Single swaps in a nanobody against RsfS

The target is ribosomal silencing factor RsfS from Bacteroidota.

Target sequence: MGENNPELVASKELVNTIVEGIQEKKGANITILDLRKIENMIAEYFVICDGDSNVHVDALSDSVEEVVRRDAGEKPFHVEGKQNAEWILLDYMNVVVHVFQKQVRNYYNLEELWADAGRTDIENLF

Starting nanobody, numbered sequentially along the chain: QVQLVESGGGLVQAGGSLRLSCAASGFTFRTSNVAWFRRAPGKEREFVAAIRTLIGKATYADSVKGRFTISRDHAKNTVSLQMNSLRPEDTAVYYCAATGRVDIDVYSEDEYDYWGQGTRVTVSA

The two are predicted to dock like this:
Amino acid sequence: MGENNPELVASKELVNTIVEGIQEKKGANITILDLRKIENMIAEYFVICDGDSNVHVDALSDSVEEVVRRDAGEKPFHVEGKQNAEWILLDYMNVVVHVFQKQVRNYYNLEELWADAGRTDIENLF
Amino acid sequence: QVQLVESGGGLVQAGGSLRLSCAASGFTFRTSNVAWFRRAPGKEREFVAAIRTLIGKATYADSVKGRFTISRDHAKNTVSLQMNSLRPEDTAVYYCAATGRVDIDVYSEDEYDYWGQGTRVTVSA
């Protein structure tokens, strides 16, 4: 009785829904990292974006939660970082969303840390 | 309700190895910052190593880099510190510390919300 079959398809659909939530509030520089080939990771994807202030970052994270709940029926397992909104993490288990202020994103540079991941960059809509 | 329990301390000769472990209950090491600090007799507590457990990114104090390795085991909800090429200067009580906050100065003990009681490591000449 192992019933995780929908999760593989749902991970890609979840990523797309997350991107829509980011775009709704003009989140910038959306990058998707495909981690499925990296050992000792329990997430399949990272979705990374930035905002221009802590208020914008907070609004982005709220938009992602609202859109994902509305359109995919999912809630995050954990949400971290909302107090300061310099880096907000939304943990959906198979997909982890990182909403950064731009200078904090540059500091952590997850894209370089995980350069072996498959990378997709989404064009800004603004 | 959160407990961190260190184990693996002991007495070892210089050049030897020990492996410390930190087990958490009431707190998950899934998306945490977890660190080891140490306090030698008569000295202030100092940073040793930290790991951001979700992505496996580790940070080390210069004094231990290349000799110590921090790792995590998601299934066991533990973080470990492999200490190789031990020196008498590594003698200290080693503390596990953790927080669920994501954007912290990993070197600063003020950033960590939970602390274990410590495990003693003694390295004889």

Every structure and every effect on binding described here is computed rather than measured.

Q: In the first round, is the nanobody predicted to bind worse after the swap D103I than its parent, the best design so far?

A: Yes, it is predicted to bind worse. Binder D103, in CDR3, hydrogen-bonds to target Y108 and sits near the like charge of target E86. Isoleucine removes that charge but cannot make the side-chain bond, and the variant has no reliable pose. The starting design remains the parent.

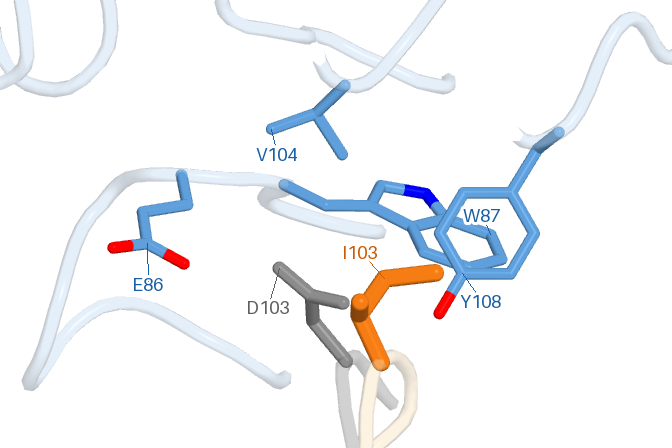
D103I laid onto the parent's pose, with the old side chain gray, the new one orange and target E86, W87, V104 and Y108 blue. Throughout, dashed lines are the polar contacts of just the one model drawn; only those that persist from model to model count as bonds in the text.

Q: Is K57R likely to make the binder stickier toward the target?

A: No, predicted binding is about unchanged. Binder K57, in CDR2, rests against target L113. Arginine is also long and positive, which may explain the tie, though its contacts are uncertain. The swap is not kept.

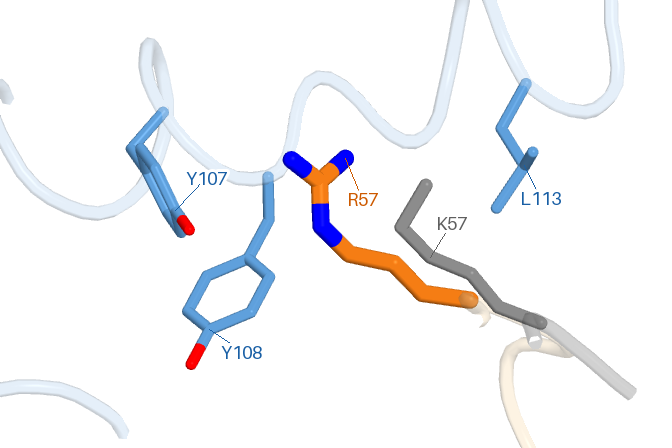
K57R with target Y107, Y108 and L113.

Q: Can the T28Y variant out-bind the parent?

A: No, it is predicted to fall short. Binder T28, in CDR1, has no lasting contact with the target, and the tyrosine variant cannot be placed with confidence. The contacts do not explain this loss.

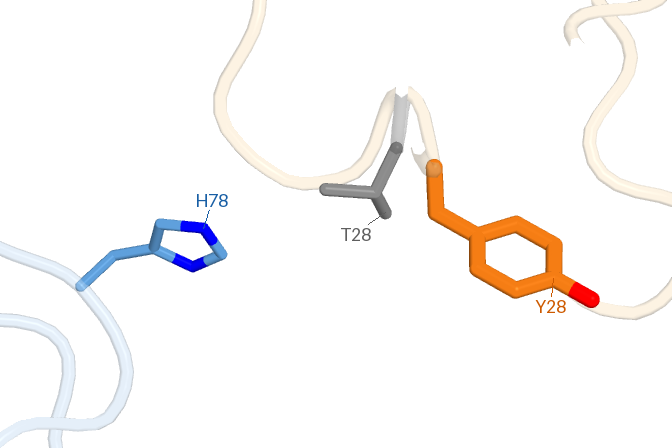
T28Y laid onto the parent's pose, with target H78.

Q: True or false: V102R makes the nanobody a weaker binder.

A: True, its predicted binding weakens. Binder V102, in CDR3, lies against target E80 and W87. Arginine might seem a natural partner for the glutamate, but no dependable pose emerges. A compact nonpolar side chain probably fits better beside the tryptophan ring.

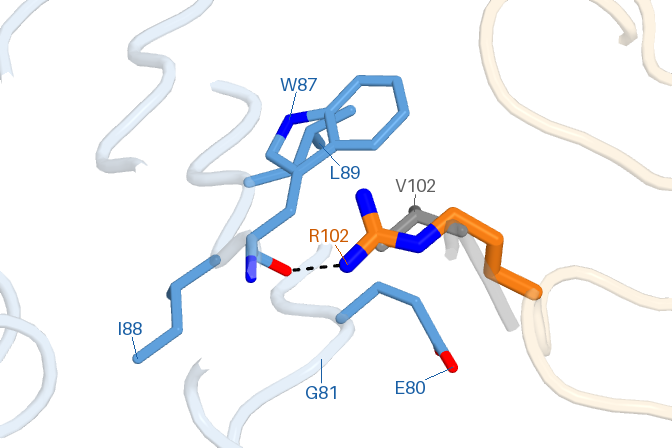
V102R with target E80, G81, W87, I88 and L89.

Q: Is the nanobody a worse binder than the parent after D103N?

A: Yes, it is computed to bind worse. Asparagine keeps roughly the shape of aspartate and could in principle still bond to target Y108, yet the pose becomes uncertain. This suggests that the negative charge is useful in this parent, despite target E86 nearby.

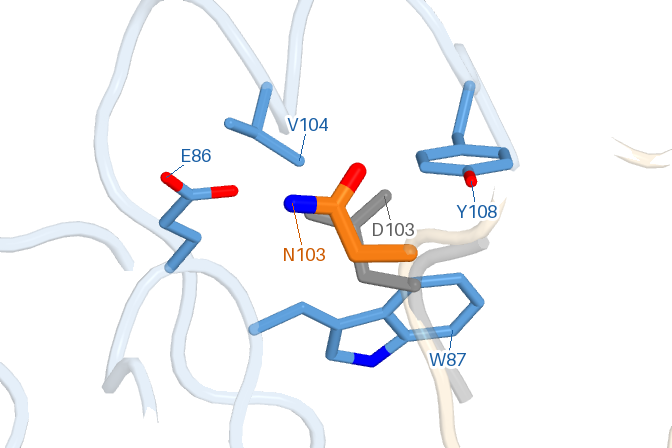
D103N laid onto the parent's pose, with target E86, W87, V104 and Y108.

Q: Is D103K likely to make the binder stickier?

A: No, it is expected to be less sticky. Lysine could conceivably pair with target E86, but no trustworthy pose supports that idea. Nonpolar, neutral polar and positive replacements all lose, so this parent seems to favor aspartate itself, perhaps for its bond to target Y108.

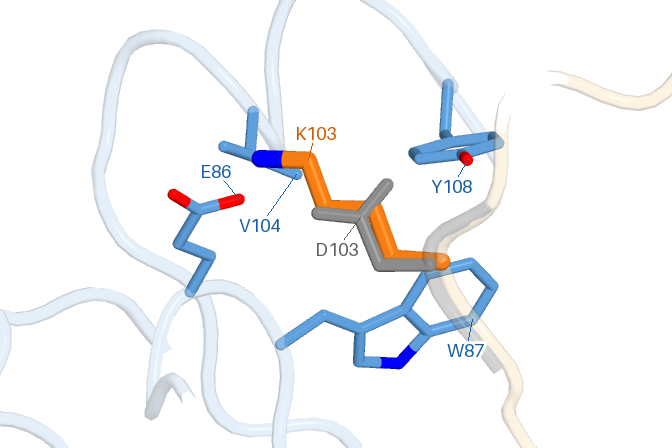
D103K laid onto the parent's pose, with target E86, W87, V104 and Y108.

Q: Can the R30G variant out-bind the parent?

A: No, its modelled binding falls short. Binder R30, in CDR1, forms a salt bridge with target D91, hydrogen-bonds to the backbone of target M93, and lies along target I42, F77 and M93. Glycine has no side chain to do any of this, which plausibly explains why the variant finds no settled position.

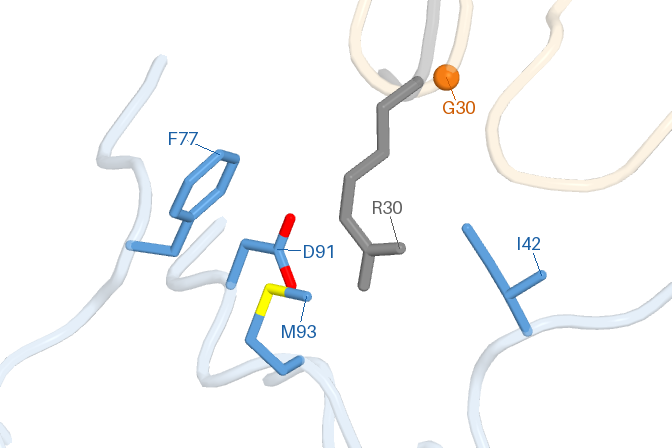
R30G laid onto the parent's pose, with target I42, F77, D91 and M93.

Q: True or false: L54D weakens binding to the target.

A: True, binding is predicted to weaken. Binder L54, in CDR2, sits on a hydrophobic patch formed by target I42, F46 and V96. The aspartate variant has no clear pose, probably because burying a charge there costs its contact with water and offers no partner in return.

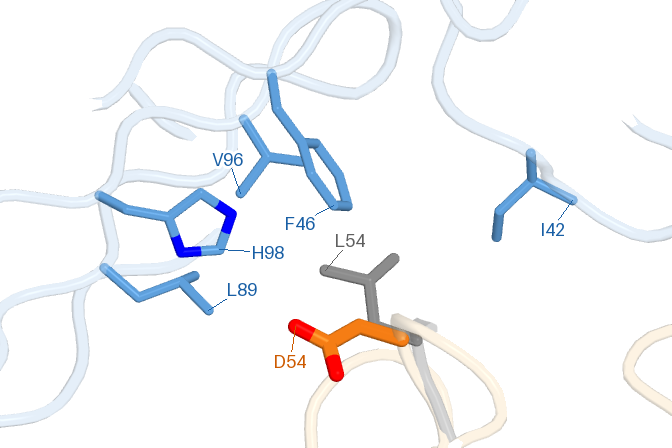
L54D laid onto the parent's pose, with target I42, F46, L89, V96 and H98.

Q: Does L54W leave the nanobody a worse binder than the parent?

A: Yes, it is predicted to bind worse. Tryptophan is largely nonpolar, like the leucine it replaces, but it gives no convincing arrangement on the same patch. Its broad, rigid ring may be too large for the space.

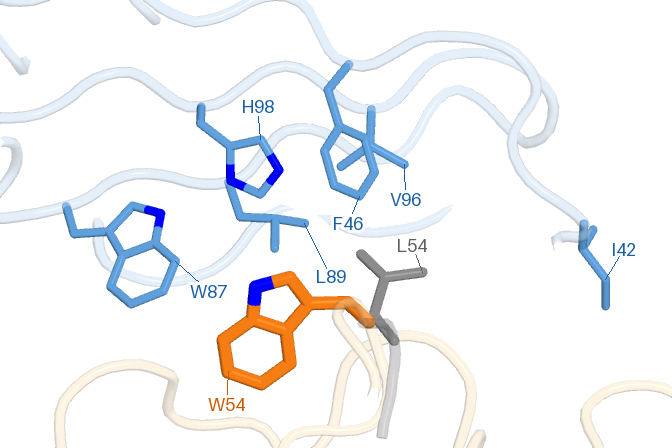
L54W with target I42, F46, W87, L89, V96 and H98.

Q: Is L54I likely to make the binder stickier?

A: Yes, it is predicted to be stickier. Isoleucine keeps the contacts with target I42 and V96 and trades target F46 for L89. Elsewhere, binder R30 gains a hydrogen bond to the backbone of target I42, and binder I55 reaches target W87. The same nonpolar bulk, branched differently, seems to seat the loops better. This variant becomes the parent.

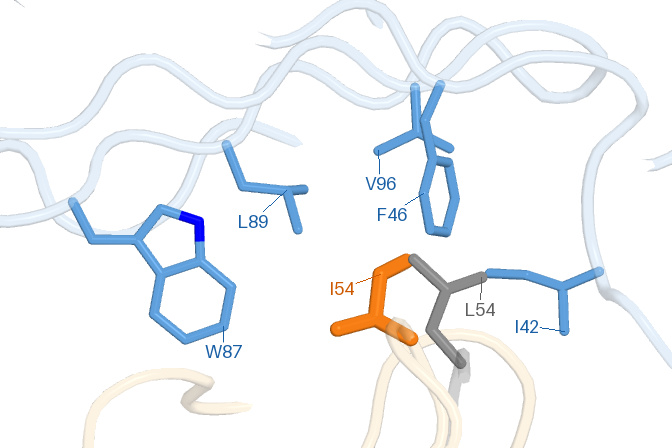
L54I with target I42, F46, W87, L89 and V96.

Q: Can the R30Y variant out-bind this parent?

A: No, it is computed to fall short. Tyrosine still touches target I42 and bonds to the backbone of target A43, but gives up the salt bridge to target D91 and the backbone bonds to target I42 and M93. Binder I54 gains target F46 while losing I42 and V96, and binder I55 loses its backbone bond to target W114. As with glycine, the missing charge is a likely cause.

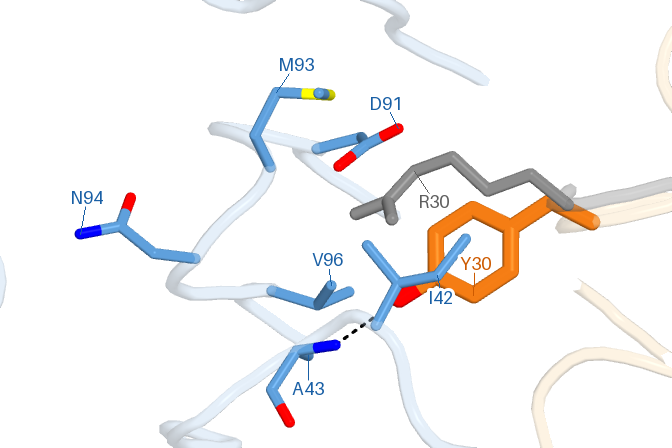
R30Y with target I42, A43, D91, M93, N94 and V96.

Q: True or false: R52H makes the nanobody a weaker binder.

A: False, it is predicted to become far stronger. In the parent, binder R52 in CDR2 leans on target Y108, whereas histidine lies against target W87. Binder R30 loses its bond to the backbone of target I42, and binder I54 leaves target L89. A small ring may suit the tryptophan better than a long charged chain does, though the contacts hardly explain so large a gain. The parent now carries R52H/L54I.

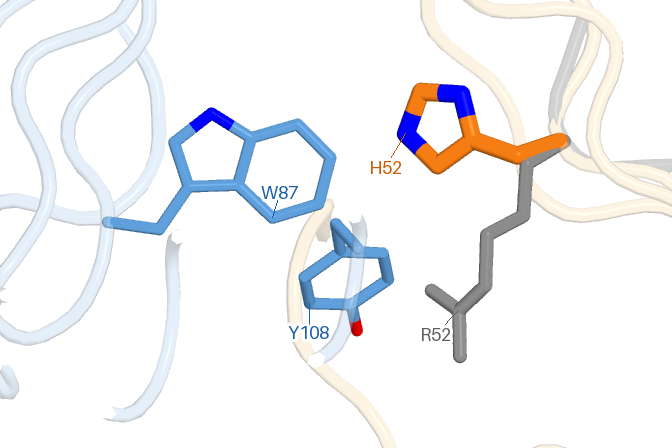
R52H with target W87 and Y108.

Q: Is the nanobody a worse binder than the parent after G100K?

A: No, it is predicted to bind about the same. Binder G100, in CDR3, only grazes target E80, and lysine merely brushes target H78 and E80. Binder T31, I54 and R72 lose contacts with target H78, V96 and N40, respectively, at no evident net cost. The position appears peripheral, and the parent keeps glycine.

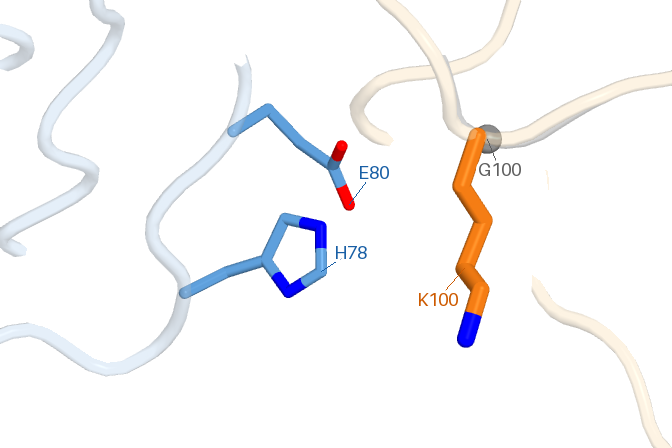
G100K with target H78 and E80.

Q: Is V102R likely to make the binder stickier now that the parent carries R52H/L54I?

A: No, it is expected to be far less sticky. Valine still sits against target E80 and W87 in the parent, and arginine again leaves the pose unresolved. Losing in both backgrounds suggests that the side chain is a poor local fit.

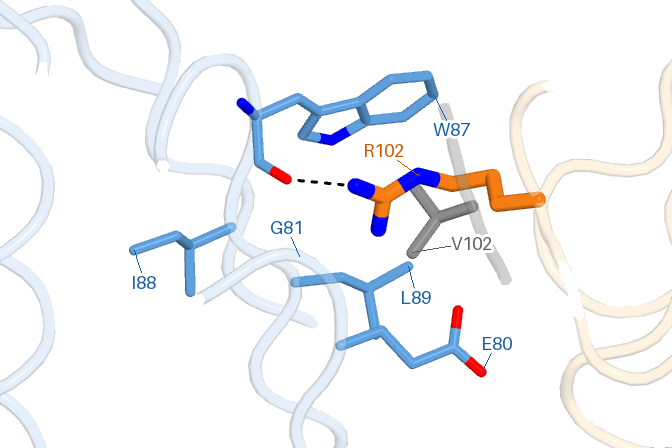
V102R with target E80, G81, W87, I88 and L89.

Q: Can the T31L variant out-bind the parent?

A: No, it is predicted to fall far short. Binder T31, in CDR1, touches target H78, while leucine finds no consistent partner. Binder I54 gains target L89, but binder I55 comes away from target F46. The larger side chain, which lacks threonine's hydroxyl, may disturb how the neighboring loops sit.

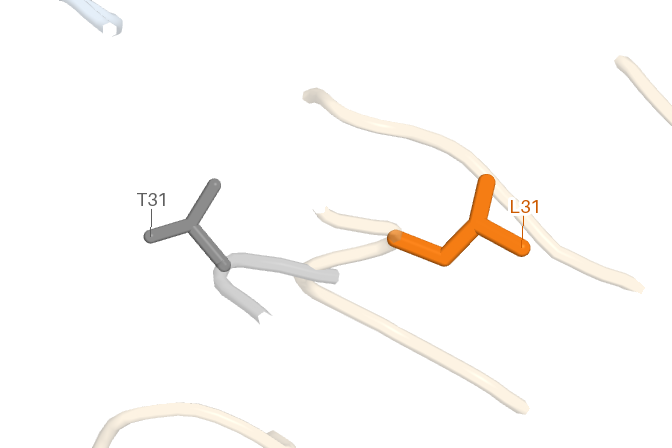
T31L with the parent laid onto the variant's pose, and no target residue close enough to be drawn.

Q: True or false: K57F weakens binding to the target.

A: False, predicted binding becomes stronger. In this parent, binder K57 touches only target Y108, whereas phenylalanine nestles against Y107, Y108 and L113 on a helical part of the target. Binder I54 trades target V96 for F46, binder T31 leaves target H78, and binder D103 loses its bond to target Y108. The broader aromatic packing apparently outweighs those losses. The parent becomes R52H/L54I/K57F.

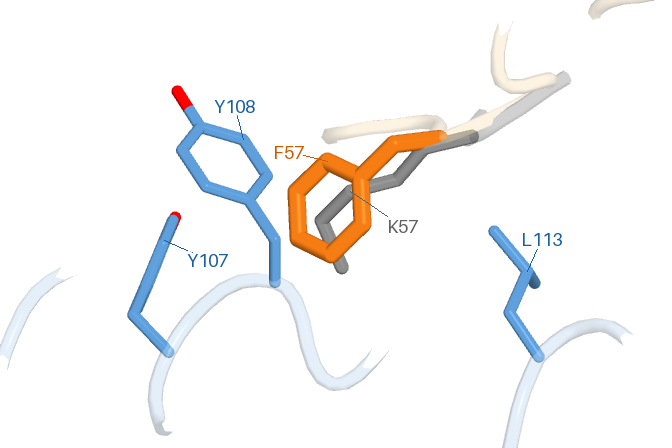
K57F with target Y107, Y108 and L113.

Q: Is the nanobody a worse binder than the parent after F57R?

A: Yes, it is computed to bind far worse. Arginine touches target Y108 and bonds to its backbone, but gives up target Y107 and L113, and binder I55 loses target Y108. Binder I54 regains target V96, and binder R72 and D103 gain hydrogen bonds to target N40 and Y108, respectively. Added polar bonds seem a poor substitute for a ring here, so phenylalanine stays.

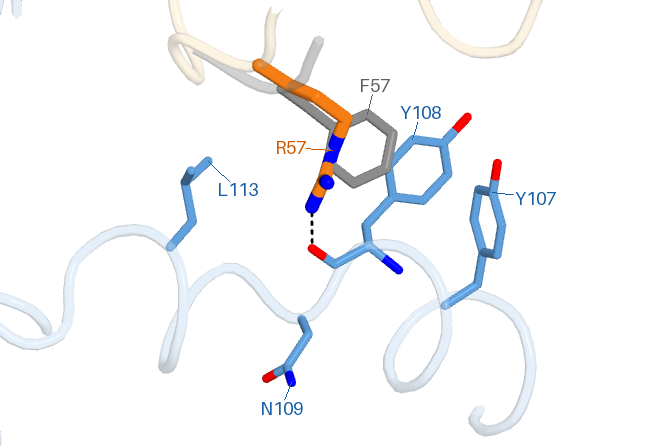
F57R with target Y107, Y108, N109 and L113.

Q: Is H52Y likely to make the binder stickier?

A: No, it is predicted to be far less sticky. Tyrosine keeps histidine's contact with target W87 and adds target L89. However, binder T31 shifts from target L89 to H78, and binder I54 loses target F46. The larger ring may crowd its neighbors out of position, and the swap is not kept.

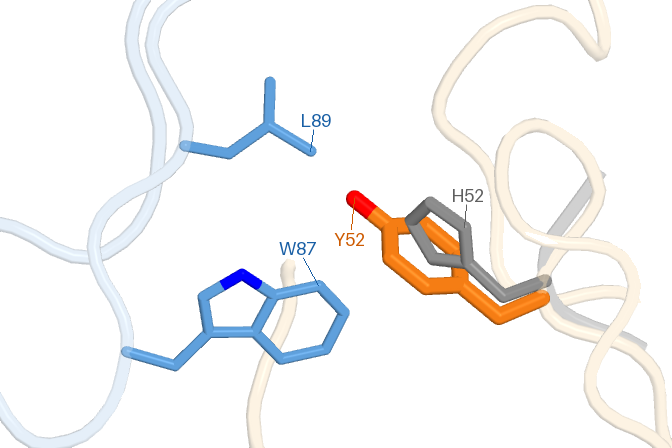
H52Y with target W87 and L89.

The best design across these rounds is R52H/L54I/K57F. It has a confidently modelled interface and is predicted to bind far better than the start.

Its sequence is: QVQLVESGGGLVQAGGSLRLSCAASGFTFRTSNVAWFRRAPGKEREFVAAIHTIIGFATYADSVKGRFTISRDHAKNTVSLQMNSLRPEDTAVYYCAATGRVDIDVYSEDEYDYWGQGTRVTVSA

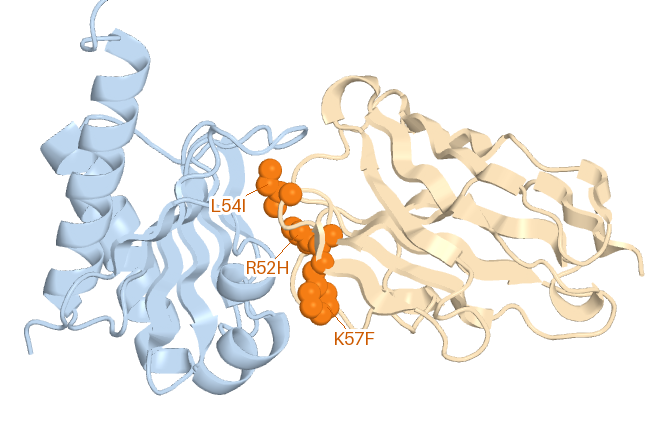
The whole final complex, with the target pale blue, the binder pale orange and the side chains that differ from the start as orange spheres.

The predictions favor a binder that covers the target's nonpolar surface with carefully sized CDR2 side chains. Binder position 52 does best with histidine against target W87, position 54 with isoleucine against target I42 and F46, and position 57 with phenylalanine against target Y107, Y108 and L113. Binder I55 also packs broadly, and framework residues R72 and H74 touch target N40 and I42, respectively, but no round tests these positions.

Around that core, the predictions favor arginine at binder position 30 to pair with target D91, threonine at 31 beside target L89, and compact valine at 102 against target E80, W87 and L89. Aspartate is preferred at 103 in the starting design, although its bond to target Y108 is absent from the best one. They argue against adding charge at 54 or 102, replacing the ring at 57 with a positive side chain, and installing bulkier residues at 28, 31 or 54, or a larger ring at 52.